Engineer: What is the target?

Analyst: Thiamine-phosphate pyrophosphorylase from Lishizhenia, possibly a single domain of it. The site is mainly a loop and a neighbouring helix.

Engineer: The target sequence is MLILFTPEQDHPQEMEIVCALFEAGLERLHLRKPGANKEVYKAYLEALPSKYCNKVYLHQHHDLKAHFPEIKLHQRNQDLPNENFKAQTTGAHSIDEALEKLEHFEEVYLSPVFPSISKPGYESRETLSIAYLAAEKRSKIIALGGISSTTIEQAKSLGYQHFALLGTVWKAEDPLEIFRQLQMLV

The starting nanobody, numbered sequentially rather than by an antibody scheme, is QVKLEESGGGLVQAGRSLRLSCAASEHLSSDYNIGWFRQAPGKERESVAVINWGGDSTSYADSVKGRFTISRDNAKKTLYLQMNSLKPEDTAVYYCAAGSIRSRPPLSWGQGTQVTVSS

Folding the sequences together gives this model.
Amino acid sequence: MLILFTPEQDHPQEMEIVCALFEAGLERLHLRKPGANKEVYKAYLEALPSKYCNKVYLHQHHDLKAHFPEIKLHQRNQDLPNENFKAQTTGAHSIDEALEKLEHFEEVYLSPVFPSISKPGYESRETLSIAYLAAEKRSKIIALGGISSTTIEQAKSLGYQHFALLGTVWKAEDPLEIFRQLQMLV
Amino acid sequence: QVKLEESGGGLVQAGRSLRLSCAASEHLSSDYNIGWFRQAPGKERESVAVINWGGDSTSYADSVKGRFTISRDNAKKTLYLQMNSLKPEDTAVYYCAAGSIRSRPPLSWGQGTQVTVSS
Repeated sequence: MLILFTPEQDHPQEMEIVCALFEAGLERLHLRKPGANKEVYKAYLEALPSKYCNKVYLHQHHDLKAHFPEIKLHQRNQDLPNENFKAQTTGAHSIDEALEKLEHFEEVYLSPVFPSISKPGYESRETLSIAYLAAEKRSKIIALGGISSTTIEQAKSLGYQHFALLGTVWKAEDPLEIFRQLQMLV
Repeated sequence: QVKLEESGGGLVQAGRSLRLSCAASEHLSSDYNIGWFRQAPGKERESVAVINWGGDSTSYADSVKGRFTISRDNAKKTLYLQMNSLKPEDTAVYYCAAGSIRSRPPLSWGQGTQVTVSS
């Protein structure tokens, strides 16, 4: 499964691209706009064709689910949950954290699978391999961080079946072309 | 289960400041988030500010960014909310809440403290 996160800074063609990717077979969109107010999130959900709302995971302002009942919710690690609106997904930074969270969440995003390498003095990170886990557990863990056409085959060998995209899509000259390439590799 | 007790609410004129305190009955682990929520009459409860107990991660509602500051004193087991440049729309019951970042427990809630901002 390929999953897309919205860009942190607005992209001039963002909604057009999101809709084109849904038509191409995108299964999930994470609506994440850090620093944006509730009206920005509400306007985004209003602009999105209603047939895609059941594929959207909202990161902030979970009470918007009362107005958009088909959306799903993502619990950020820096927040406390809204007890009136259960989140289906959350993030984790270690395999042990992910397994613990799977007792309470449907799926967990494990990040960074491929951390960004800063220029000076940054050379290695521990590999987040889940290949040793049972298939049931592996199916509930999503790879996030550094997923691209050059890293996705290695992510598959690490045991991931589900891949979250961000910079690879939003920095591409042709987001639809890169998305179709990634579809052929999963 | 940790018990939480808020204090420091009251009546204050717009443009002025208040500092809220939340005392925890026991030490919290670094896996806890603790924060402030508020509920105005006829409105749903909203998150105001959250801090990780063991780290420096903070989160603020858009409506309070730049005016409110969350902080903690681990030795005193106390959470603070410094509320500057108060507006009438900040009028609400303010609640302290805590929960683990690794599970989905019921949150621990305080009983609330009233803040009323007059124009």

How do they meet?

Analyst: Every structure and every effect on binding here is computed, not measured. Binder N33 hydrogen-bonds to the backbone of target N77 and D79, while binder F37, V50 and L107 surround target L80. In CDR3, R102 forms a salt bridge with E100 on the target helix.

Engineer: What happens with S57D in CDR2 and S103K in CDR3?

Analyst: This mutant is predicted to bind better and becomes the running best. Position 57 still grazes target Q78, position 103 still rests against target H104, and binder R102 adds contact with target K101. Lysine may suit the acidic helix, but neither swap is isolated.

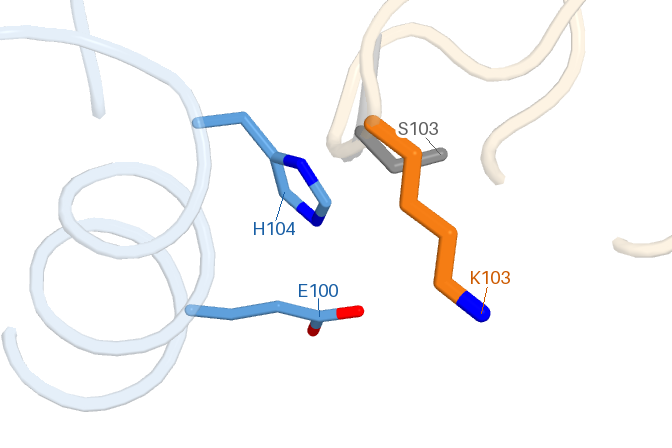
S103K near target E100 and H104, with the old side chain gray, the new one orange and target residues blue. Only one of the repeated predictions is pictured each time, with dashes for its possible hydrogen bonds; some don't hold up in repeat predictions, and the text doesn't count them.

Engineer: And G35E in CDR1, S59D in CDR2, and R102T and R104K in CDR3?

Analyst: Computed binding drops sharply, with no reliable pose. In the running best, binder S59 hydrogen-bonds to target D79, which an aspartate might repel. Threonine also cannot keep R102's salt bridge, though the culprit is uncertain.

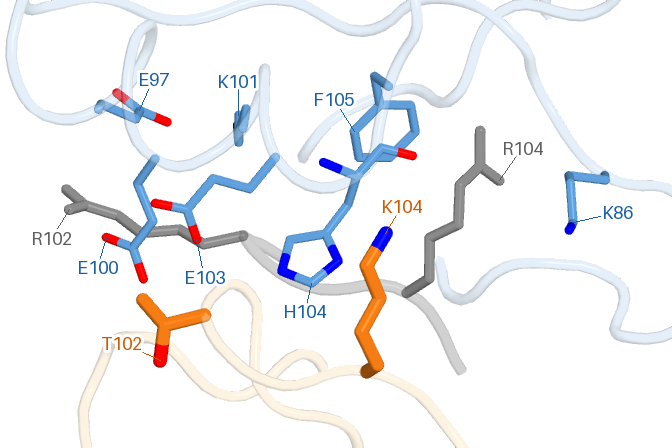
R102T and R104K, laid onto the earlier pose, near target K86, E97, E100 and H104.

Engineer: What about D57N with CDR3's L107S?

Analyst: It is predicted to bind far worse, and its placement is uncertain. Binder D57 only brushes target Q78, whereas L107 lies against target L80, P81 and E83. Losing that nonpolar surface to a small, polar serine is the likelier cause.

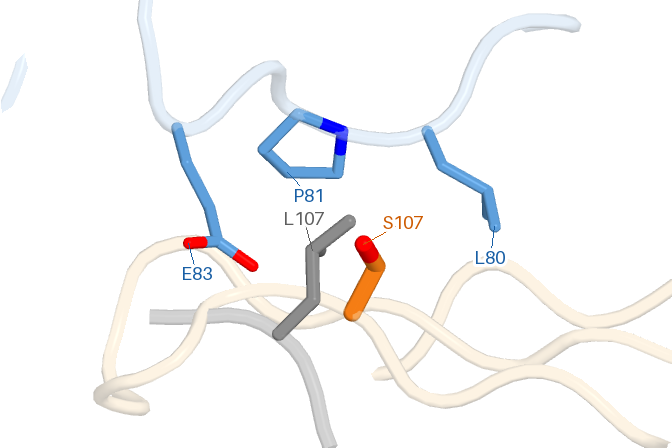
L107S beside target L80, P81 and E83.

Engineer: Suppose CDR3 takes A97P, G99A and K103V.

Analyst: That is far inferior by the score, with no dependable structure. Binder A97 and G99 scarcely reach target L80, so proline and alanine may act by distorting CDR3. Valine also replaces the lysine against target H104.

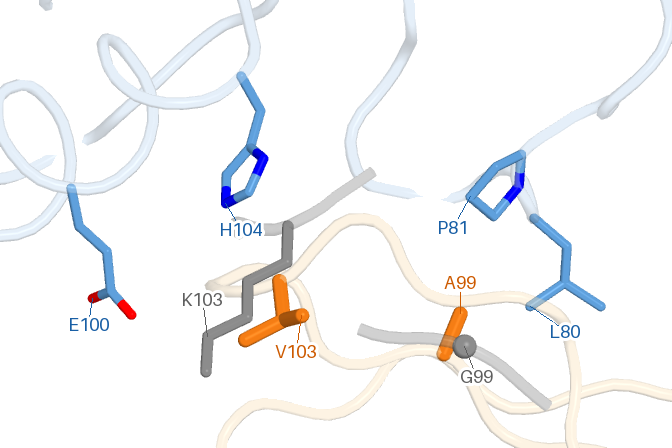
K103V and G99A with target L80, P81, E100 and H104.

Engineer: How does I34S in CDR1 fare with R102Y and L107Y?

Analyst: The trio is predicted to destabilize the complex greatly, and no clear pose emerges. Binder I34 has little target contact. Tyrosine removes the charge facing target E100 and may be too bulky at 107, beside target L80 and P81.

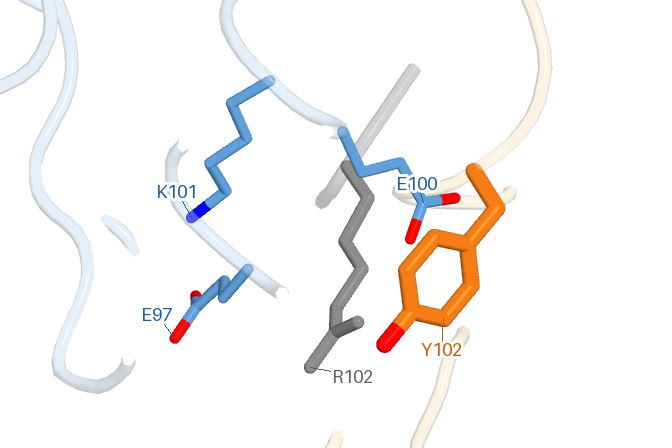
R102Y, laid onto the earlier pose, near target E97, E100 and K101.

Engineer: Next, N33S in CDR1 with R104F and P106L in CDR3?

Analyst: Computed binding falls steeply, without a trustworthy pose. Serine may be too short to reproduce N33's hydrogen bonds to the target backbone. Binder R104's contacts with target K86 and H104 are also at stake, while P106 merely skims target E83.

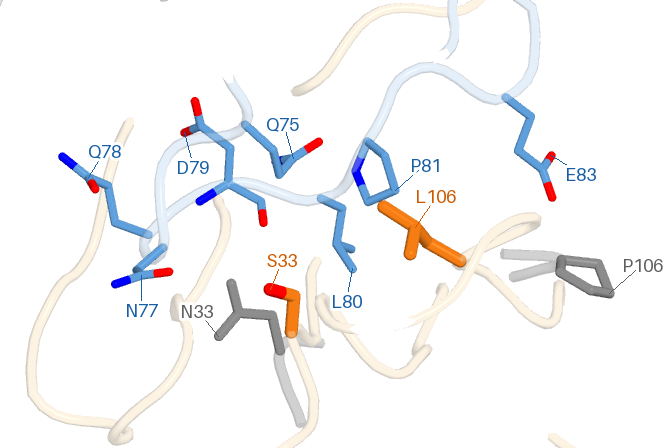
N33S and P106L, laid onto the earlier pose, along the target's N77 to E83 loop.

Engineer: What do S59T and R102P do?

Analyst: They give a mutant predicted to bind much worse, with no settled position. Threonine keeps the hydroxyl that binder S59 offers target D79. Proline is more drastic, removing the salt bridge to target E100 and restricting the CDR3 backbone, so it seems the stronger suspect.

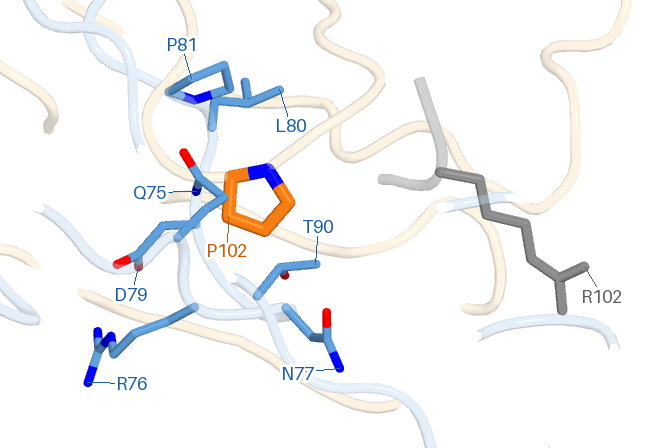
R102P, laid onto the earlier pose, near target Q75, N77 and L80.

Engineer: And R102Y with K103S?

Analyst: By the score it is far inferior, and the pose is unreliable. Serine at 103 just restores the starting residue against target H104. That points toward tyrosine, which may fit poorly where arginine meets target E97, E100 and K101.

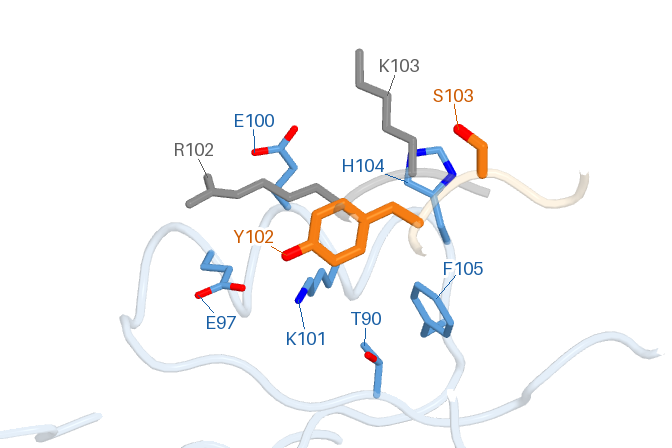
R102Y and K103S, laid onto the earlier pose, near target E97, E100, K101 and H104.

Engineer: What about N33Y, I34Y, K103L and R104K together?

Analyst: Computed binding goes far down, leaving no credible pose. Two new rings could crowd the target loop that binder N33 holds. Both binder residues touching target H104 change as well, so the cause stays open.

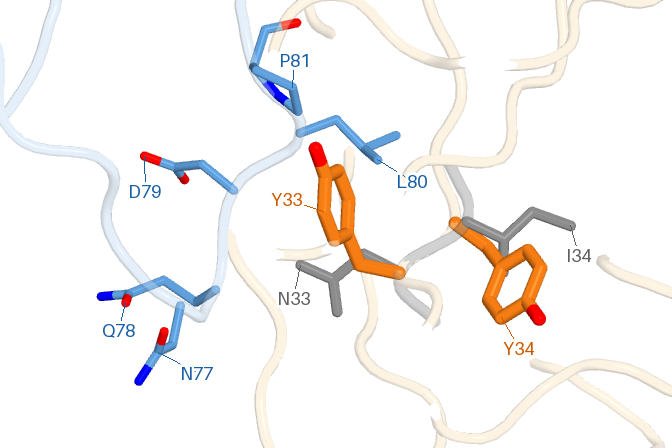
N33Y and I34Y, laid onto the earlier pose, beside target N77 to P81.

Engineer: Then N33F, R104Q and, in CDR2, V50A?

Analyst: A large destabilization is predicted, with no firm placement. Phenylalanine's ring cannot replace N33's hydrogen bonds, and alanine offers less surface than V50 to target D79 and L80. Glutamine's effect near target K86 cannot be separated.

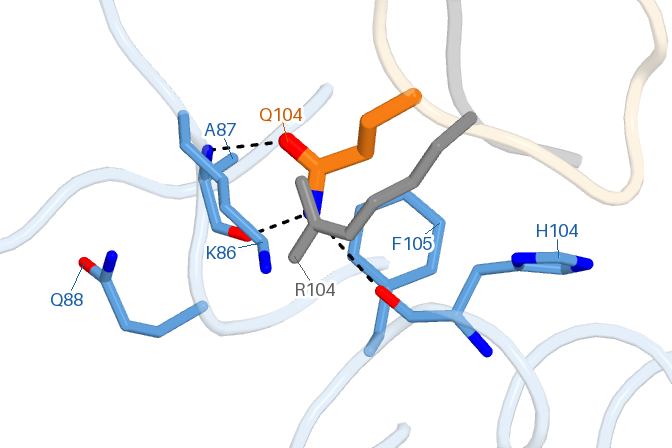
R104Q near target K86, H104 and F105.

Engineer: How about K103L and L107Q?

Analyst: This pair is predicted to bind far worse, again without a convincing pose. It removes a positive charge beside target H104 and puts a polar amide against target L80 and P81. Either could matter.

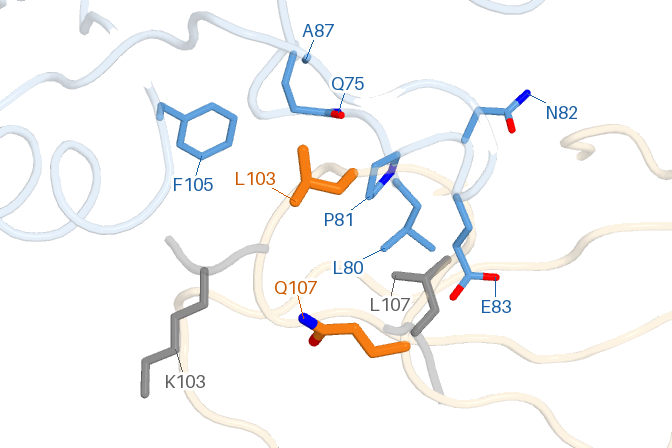
K103L and L107Q, laid onto the earlier pose, near target L80, P81, E83 and F105.

Engineer: What follows from I34M and P106S?

Analyst: Computed binding goes up, making this the running best. M34 still only grazes target L80, and S106 has no persistent contact. Binder I101, however, gains target Q75, P81 and K101, while binder V50 and S59 lose target D79 and K103 leaves target H104. The benefit seems indirect, perhaps from CDR3 resettling without the proline.

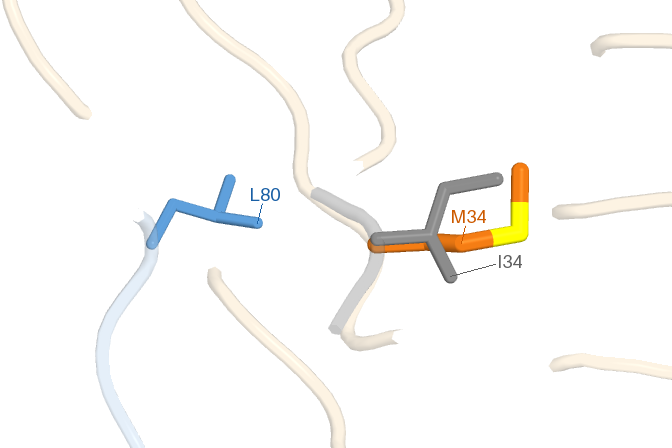
I34M beside target L80.

Engineer: And S30K and D31T in CDR1, with L107V?

Analyst: The mutant is superior by the score and is carried forward. The pose shifts. Binder K30 and T31, at positions previously without lasting contact, lightly touch target E100, and T31 also brushes target H104. Adding a positive charge and removing a negative one plausibly suits this acidic helix. Binder V107 keeps target P81 and E83, hydrogen-bonding to the latter through its backbone. It loses target L80, as do binder N33 and V50, which move toward target Q78.

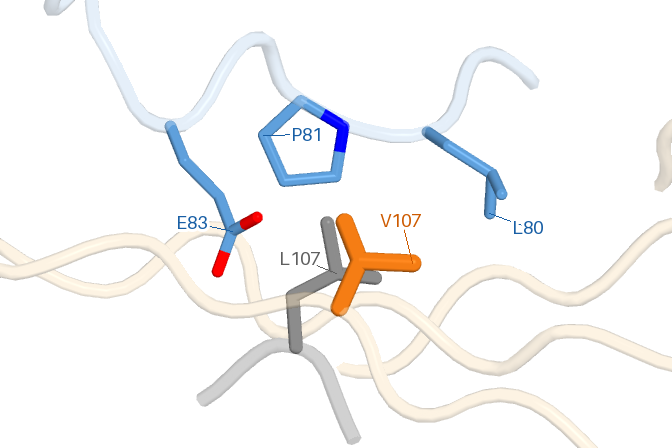
L107V with target L80, P81 and E83.

Engineer: What about N52S and D56E in CDR2, plus R102N and S106T?

Analyst: Together they are predicted to stabilize the complex, so all four stay. Binder position 52 moves from target Q78 to N77, and the longer E56 settles against target H93. R102 already lacks its salt bridge in this pose, which may be why asparagine is tolerated, keeping the contact with target H104. T106 remains peripheral. Binder S29 and K30 now hydrogen-bond to target E100, though no single swap can take the credit.

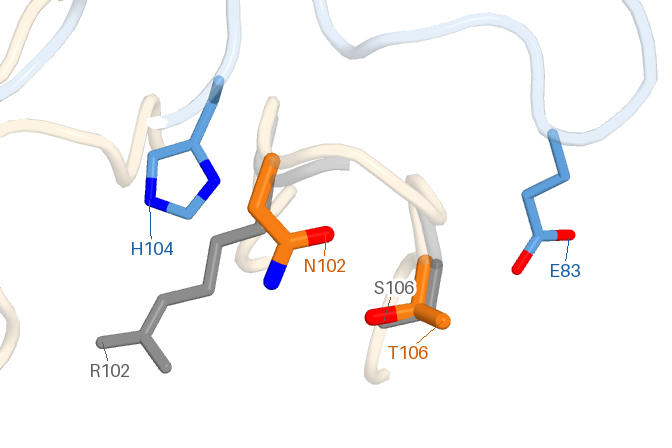
R102N and S106T with target E83 and H104.

Engineer: And E56D with N102Y?

Analyst: Computed binding goes down a long way, so the running best stands. Binder D56 still meets target H93, and Y102 adds target F105 to its H104 contact. But binder I101 loses target Q75, and K103 loses its packing and backbone hydrogen bond with target H104. The ring may be displacing its CDR3 neighbours.

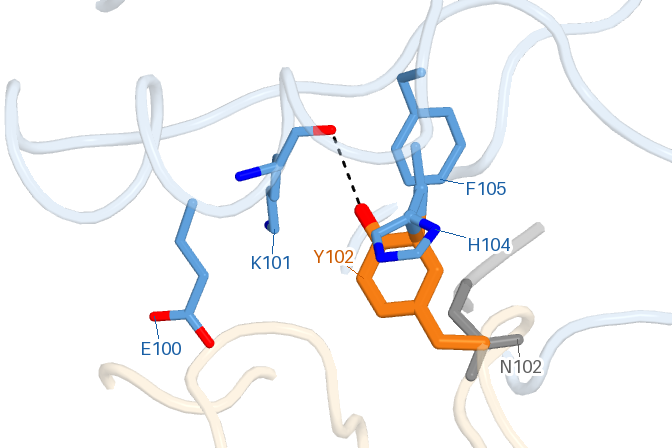
N102Y near target E100, K101, H104 and F105.

Engineer: Which design is best overall?

Analyst: The one combining S30K, D31T, I34M, N52S, D56E, S57D, R102N, S103K, P106T and L107V. It is predicted to bind far better than the start, with a confidently modelled interface.

Its sequence is QVKLEESGGGLVQAGRSLRLSCAASEHLSKTYNMGWFRQAPGKERESVAVISWGGEDTSYADSVKGRFTISRDNAKKTLYLQMNSLKPEDTAVYYCAAGSINKRPTVSWGQGTQVTVSS

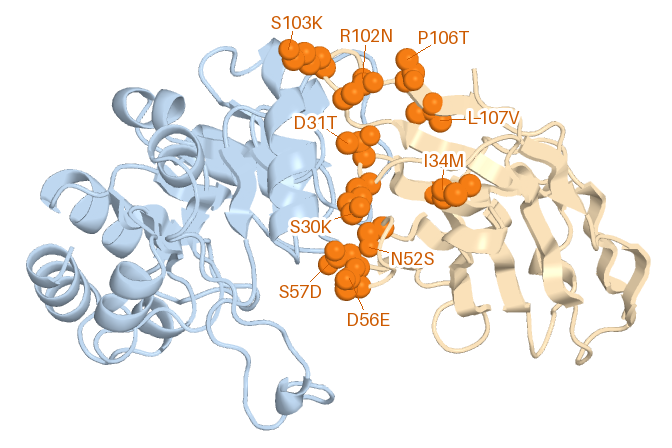
The final complex, with the target pale blue, the binder pale orange and side chains differing from the start as orange spheres.

Engineer: So what does this target want from a binder?

Analyst: Along the target loop, the predictions favor polar partners: binder N33 bonding to the backbone of N77 and D79, S59 to that of Q78, and D57 to N77 and H93, with E56 beside H93. They favor nonpolar side chains at binder 37, 101, 105 and 107 over the target's L80 and P81 patch, with V50 against its Q78 and D79. On the helix, they favor binder S29 and K30 at target E100, and binder N102 and K103 against target H104.

They disfavor replacing binder N33, putting tyrosine or proline at 102, and using polar or aromatic residues at 107. Those swaps only appear alongside others, so each warning is an inference.